Interviewer: One glutamate on our target, a DUF4382 domain-containing protein from Roseivirga, pairs with two arginines of the starting nanobody.

The target is: MKKLILSTFALLLVLSCSDEPAPFEAYPQTHDIRFTIEASDKRGSEIDLDIEGDNLDISWRSSSNDNLPLDISYPNTTVAYLTIATINYRDLSEVQVGVPFEPYTIKMTIRVDDEIVESKEVTISESGQVDFVNYSFQ

The starting binder is: QVQLVETGGGLVQPGGSLKLSCAASGSIDNFQVVGWYRQAPGKQRELVATMMRFGSIHSEDSVKGRFTISRDNAKNTVYLQMNSLKPEDTAVYYCNAQDRYDSSDEYWGQGTQVTVSS

Designer: That is the target's Glu52, numbering each chain sequentially. Every structure and binding outcome here is predicted, not measured.

Interviewer: The binder's Phe54 lies against target Asp48, Asp50, Glu52 and Arg61, and its Tyr101 against target Ile84. Does isoleucine in place of Phe54, with aspartate in place of Tyr101, improve affinity?

Designer: No, predicted affinity is poorer, with no reliable pose. Losing either aromatic ring could be responsible.

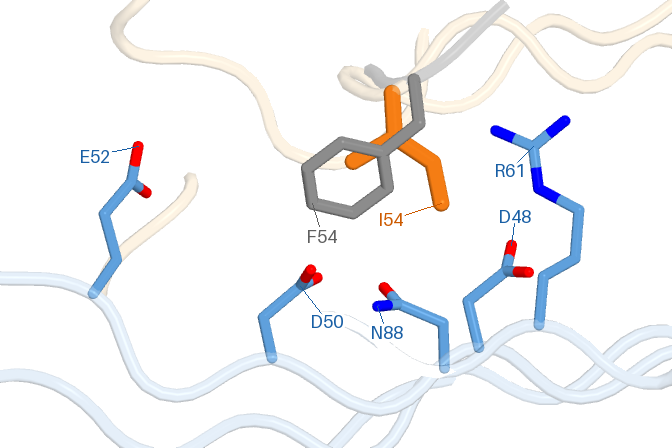
Isoleucine (orange) in place of Phe54 (gray), with target Asp48, Asp50, Glu52 and Arg61 (blue). Here and below, any dashes link polar atoms that lie close in one sampled model; the text follows the consensus of the predictions, so the two can differ.

Interviewer: The binder's Thr50 hydrogen-bonds to target Arg90, and its Asp99 grazes target Phe132. Should tyrosine in place of Thr50, with valine in place of Asp99, bind worse?

Designer: Yes, it is expected to, and its placement is uncertain. Tyrosine may be too bulky, though valine could contribute.

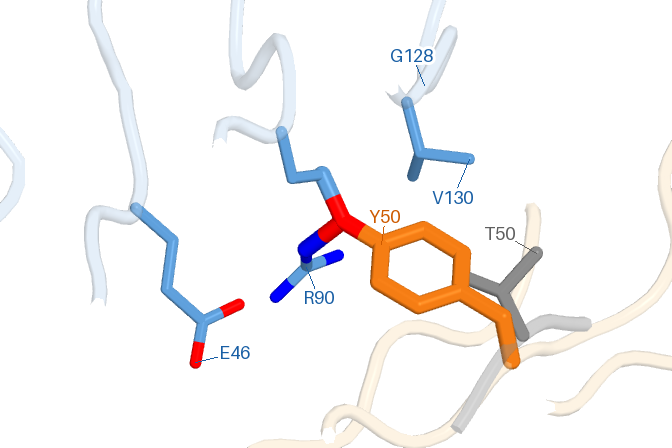
Tyrosine in place of Thr50, with target Arg90, Gly128 and Val130.

Interviewer: The binder's Met51 has no lasting target contact, while its Arg100 forms a salt bridge with target Glu52 and a backbone hydrogen bond to target Asn134. Should aspartate in place of Met51, with serine in place of Arg100, worry me?

Designer: Yes, binding is predicted to worsen. No clear pose emerges, but serine cannot keep the salt bridge, and aspartate might disturb the nanobody's fold.

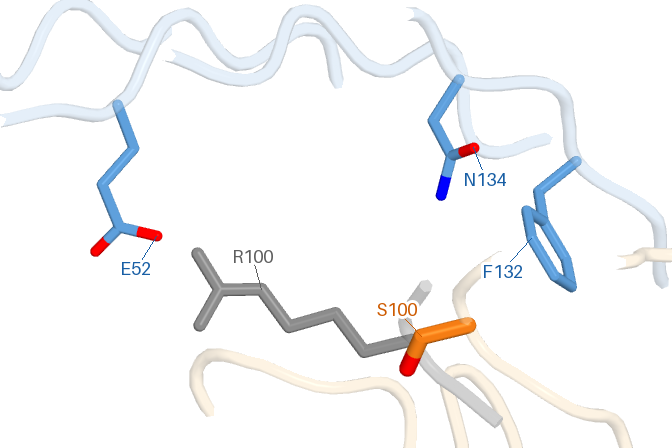
Serine in place of Arg100, with target Glu52, Phe132 and Asn134.

Interviewer: Which way does affinity move with arginine in place of Tyr101 and alanine in place of Ser103? The originals rest on target Ile84 and Phe132, respectively.

Designer: Downward, by prediction, with the contacts unresolved. Arginine may suit the greasy Ile84 poorly, but I can't separate the mutations.

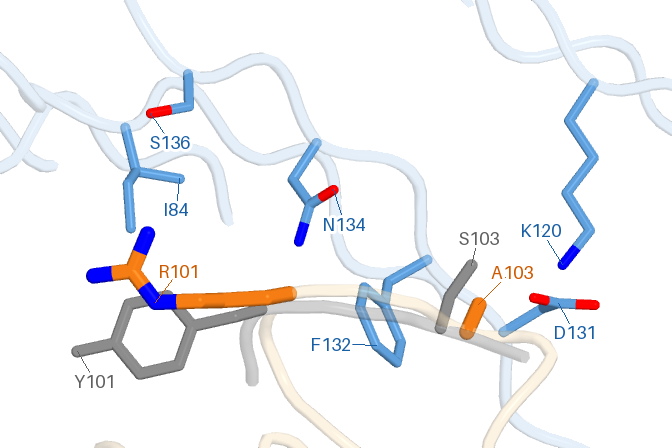
Arginine in place of Tyr101 and alanine in place of Ser103, with target Ile84 and Phe132.

Interviewer: The binder's Met52 sits against target Asn88 and Val130. Is leucine in place of Met52, with valine in place of the salt-bridging Arg100, an upgrade?

Designer: No, a predicted downgrade, without a dependable pose. Valine lacks the charge, and branched leucine may fit less easily than flexible methionine.

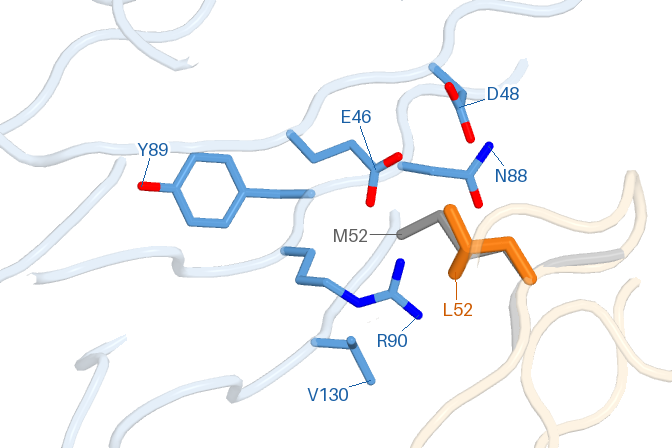
Leucine in place of Met52, overlaid on the earlier pose, with target Asn88 and Val130.

Interviewer: Does tryptophan in place of Thr50, the partner of target Arg90, improve affinity on its own?

Designer: No, computed affinity is poorer. I can't place the ring reliably, but this position probably lacks room for it.

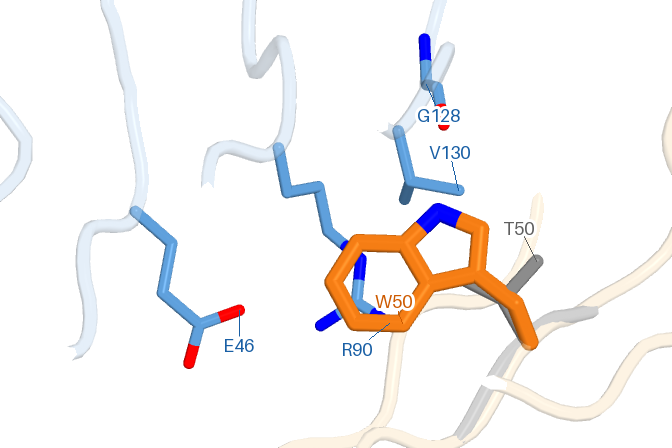
Tryptophan in place of Thr50, overlaid on the earlier pose, with target Arg90 and Val130.

Interviewer: The binder's Ile57 only brushes target Arg90. Should glutamine in place of Ile57 bind worse when combined with glutamate in place of Arg100, which faces target Glu52?

Designer: Yes, it is predicted to. The geometry is unclear, but an attraction to target Glu52 plausibly becomes a repulsion.

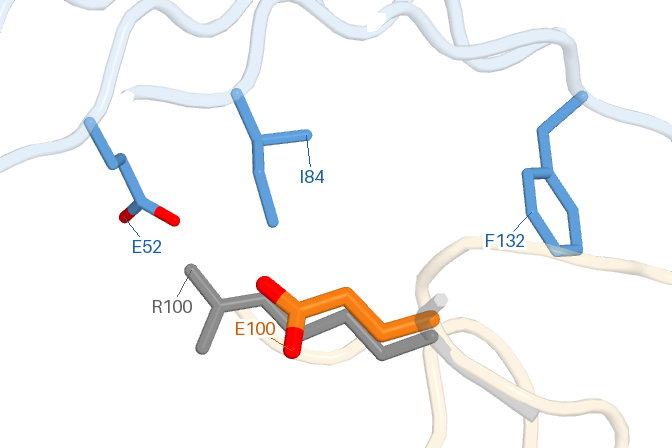
Glutamate in place of Arg100, overlaid on the earlier pose, with target Glu52 and Phe132.

Interviewer: Take just leucine in place of Arg100, that same partner of target Glu52. Should I worry?

Designer: Yes, modelled binding weakens, and no convincing pose remains. This isolates the arginine and suggests that hydrophobic bulk cannot replace its charge or reach.

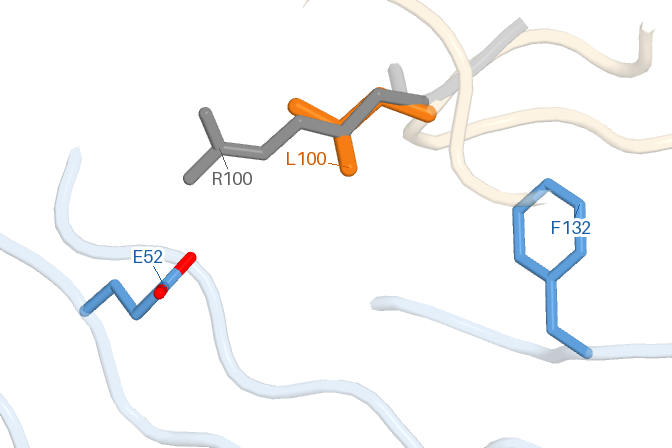
Leucine in place of Arg100, overlaid on the earlier pose, with target Glu52 and Phe132.

Interviewer: Predict the shift in affinity with tyrosine in place of Phe54, whose ring covers the target's acidic patch and Arg61.

Designer: Upward; predicted affinity rises, and this replaces the start as the working design. Tyr54 hydrogen-bonds to target Glu46 and lies against target Asp48, Arg61 and Asn88. The binder's Leu47 also gains a backbone hydrogen bond to target Glu126. The hydroxyl probably gives this polar surface a partner that a bare ring cannot.

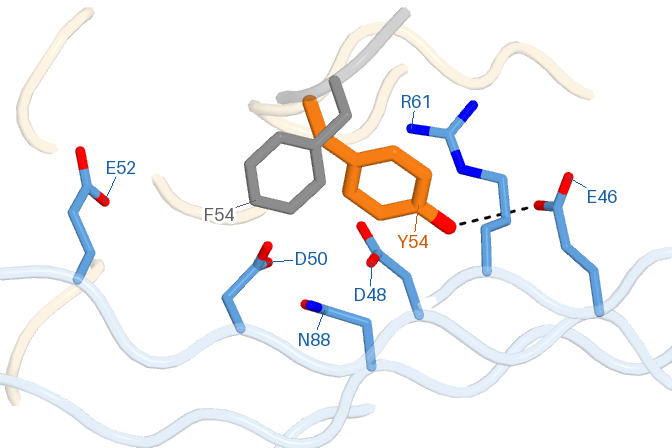
Tyrosine in place of Phe54, with target Glu46, Asp48, Arg61 and Asn88.

Interviewer: The binder's Ser103 now hydrogen-bonds to target Lys120 and touches target Phe132. Is phenylalanine in place of Ser103 an upgrade?

Designer: No, a large predicted downgrade, with no trustworthy pose. The ring lacks serine's hydroxyl and may crowd the site.

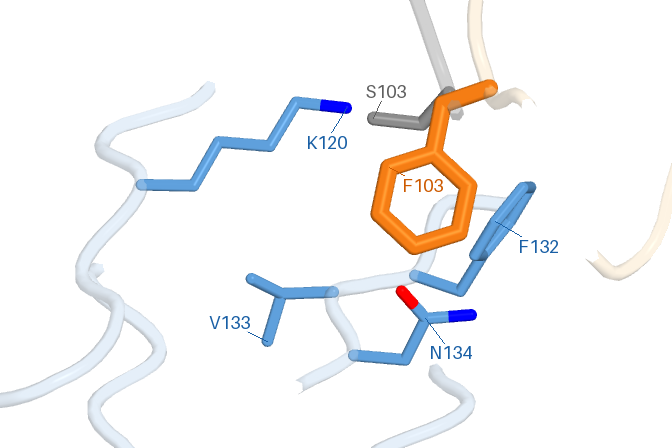
Phenylalanine in place of Ser103, with target Lys120 and Phe132.

Interviewer: The binder's Tyr54 bonds to target Glu46, and its His58 rests on target Arg90 and Gly128. Does phenylalanine in place of Tyr54, with leucine in place of His58, improve affinity?

Designer: No, expected affinity is far poorer, and the pose is uncertain. The reversion removes a hydroxyl that seemed helpful; leucine's share is unknown.

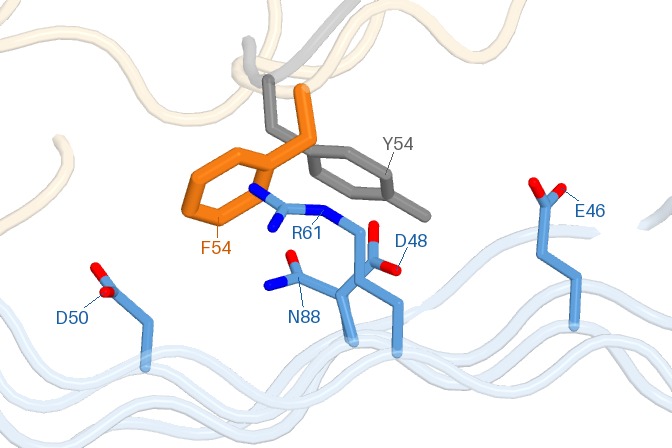
Phenylalanine in place of Tyr54, with target Glu46, Asp48 and Arg61.

Interviewer: The binder's Ser56 hydrogen-bonds to target Glu46, while its Asp99 skims target Phe132. Should proline in place of Ser56, with glutamate in place of Asp99, bind worse?

Designer: Yes, far worse in the prediction, with no settled contacts. Proline cannot donate that bond and may distort CDR2, though glutamate could also matter.

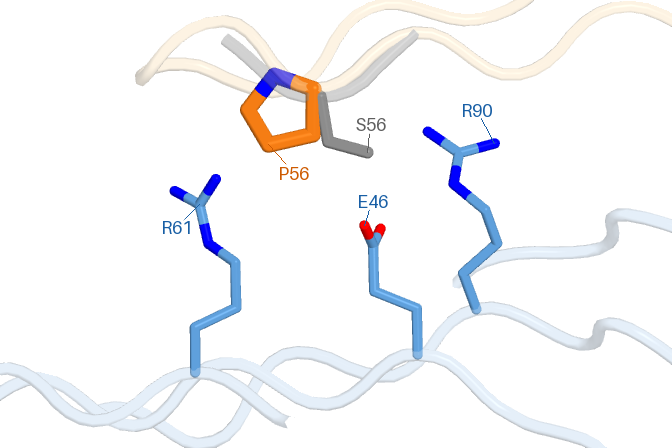
Proline in place of Ser56, overlaid on the earlier pose, with target Glu46 and Arg90.

Interviewer: Should I worry about tryptophan in place of Thr50 and asparagine in place of Tyr101? The originals still contact target Arg90 and Ile84, respectively.

Designer: Yes, binding is predicted to worsen sharply. Without a firm pose, I can only suspect crowding by tryptophan again, perhaps alongside lost tyrosine packing.

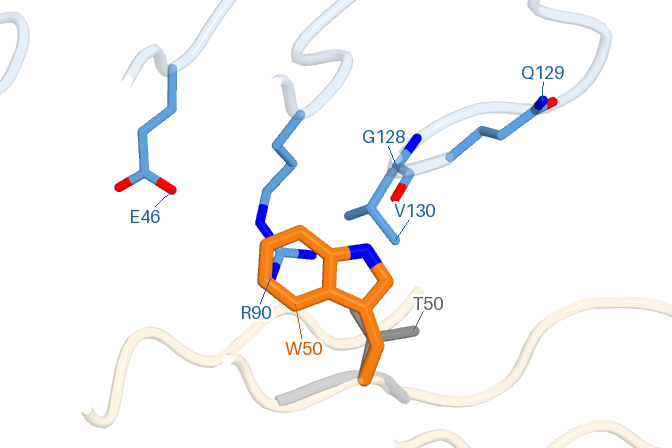
Tryptophan in place of Thr50, overlaid on the earlier pose, with target Arg90, Gly128 and Val130.

Interviewer: Which way does affinity go with threonine in place of Arg100, which still reaches target Glu52 and Asn134?

Designer: Steeply downward, as computed. The arrangement is unresolved, but a short, neutral side chain presumably forfeits the salt bridge.

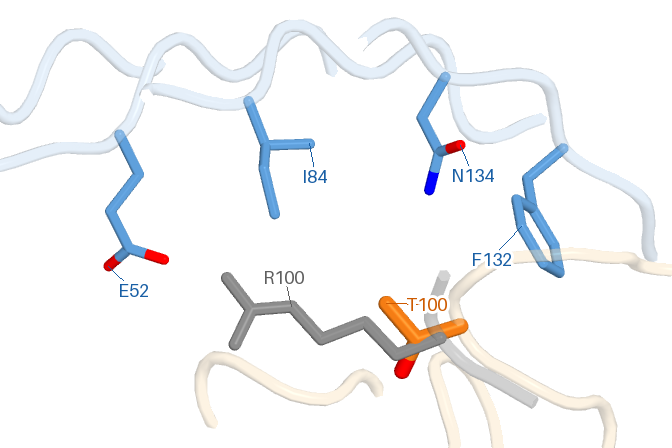
Threonine in place of Arg100, with target Glu52, Phe132 and Asn134.

Interviewer: The binder's Gln98 and Ser103 both touch target Phe132, and the serine bonds to target Lys120. Is proline in place of Gln98, with threonine in place of Ser103, an upgrade?

Designer: Yes, a predicted upgrade, and both enter the working design. Pro98 meets target Asp131, while Thr103 makes no consistent contact. The binder's Val33 gains packing against target Asn88 and Asp131, and its Leu47 against target Glu126. Meanwhile, its Gln32 loses a hydrogen bond to target Asn88, its Met52 leaves target Val130, and its Tyr54 leaves target Asp48. Proline may stiffen CDR3 and reseat the binder, but neither mutation is isolated.

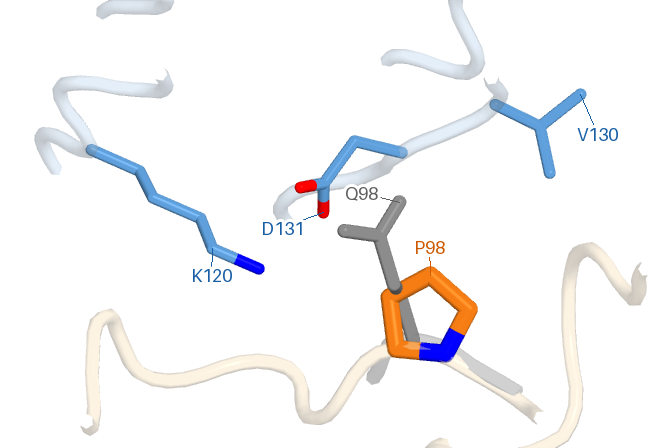
Proline in place of Gln98, with the old binder overlaid on the new pose, and target Val130 and Asp131.

Interviewer: The binder's Tyr54 now hydrogen-bonds to target Glu52, and its Ile57 backbone to target Arg90. Does arginine in place of Tyr54, with valine in place of Ile57, improve affinity?

Designer: Yes, predicted affinity is better, and both carry forward. Arg54 forms salt bridges with target Asp50, Glu52 and Asp57, and the binder's Arg53 gains one with target Asp50. Val57 keeps the backbone bond. Charge pairing plausibly outweighs repulsion from nearby target Arg61, although valine may contribute.

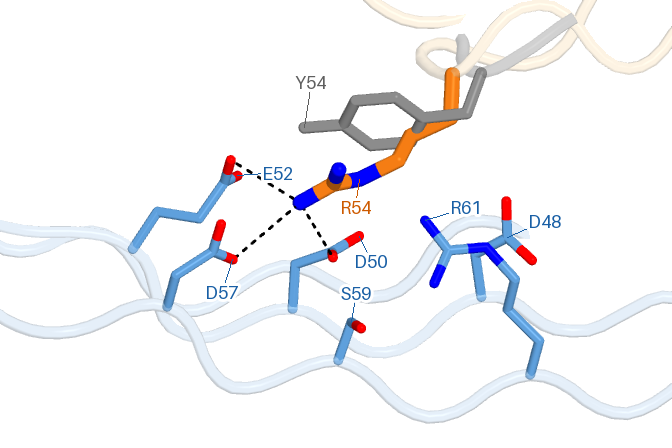
Arginine in place of Tyr54, with target Asp50, Glu52, Asp57 and Arg61.

Interviewer: The binder's Arg54 holds those bridges, while its Tyr101 now just grazes target Glu118 and Lys120. Should glycine in place of Arg54, with tryptophan in place of Tyr101, bind worse?

Designer: Yes, modelled binding is much worse, with no credible pose. Losing the bridges is a likely cause, though tryptophan's bulk may add to it.

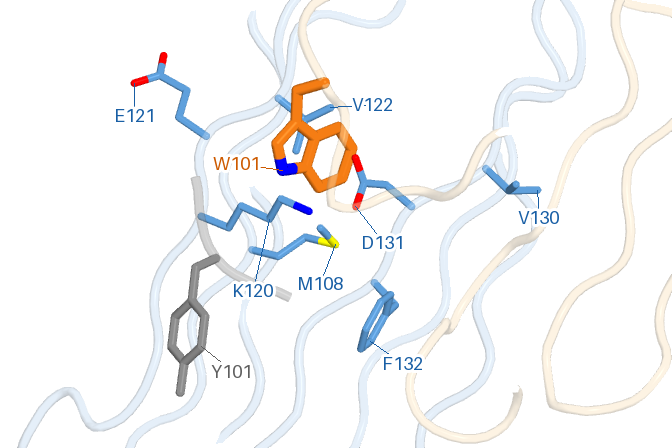
Tryptophan in place of Tyr101, overlaid on the earlier pose, with target Lys120, Asp131 and Phe132.

Interviewer: Which design comes out best overall?

Designer: The variant carrying Arg54, Val57, Pro98 and Thr103. It is predicted to bind far better than the start, with moderate confidence in its interface.

Its sequence is: QVQLVETGGGLVQPGGSLKLSCAASGSIDNFQVVGWYRQAPGKQRELVATMMRRGSVHSEDSVKGRFTISRDNAKNTVYLQMNSLKPEDTAVYYCNAPDRYDTSDEYWGQGTQVTVSS

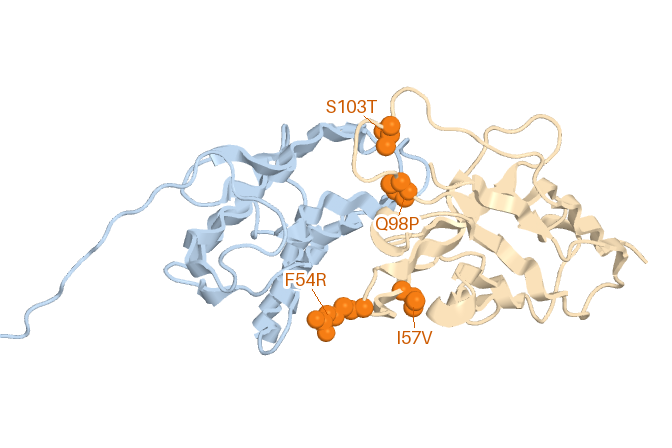
The final complex, target pale blue and binder pale orange, with side chains that differ from the start as orange spheres.

Interviewer: What does this target want from a binder?

Designer: The predictions favor a CDR2 that matches the target's charged strands: Arg53 and Arg54 facing the acids around target Glu52, and a small hydrogen-bond donor, Ser56, beside target Glu46 and Arg90. The binder's Val33, Met52, His58 and Pro98 supply packing around target Asn88, Arg90 and Gly128 through Phe132, while its framework Tyr37 and Leu47 meet target Glu126.

They also favor keeping the binder's Arg100, although it ends up against target Phe132 and Asn134, so its early salt bridge may not be the whole explanation. They argue against large rings at binder positions 50 and 103, where threonine fits. Less certainly, because these mutations come paired with others, they discourage isoleucine or glycine at 54, proline at 56, and replacing Tyr101.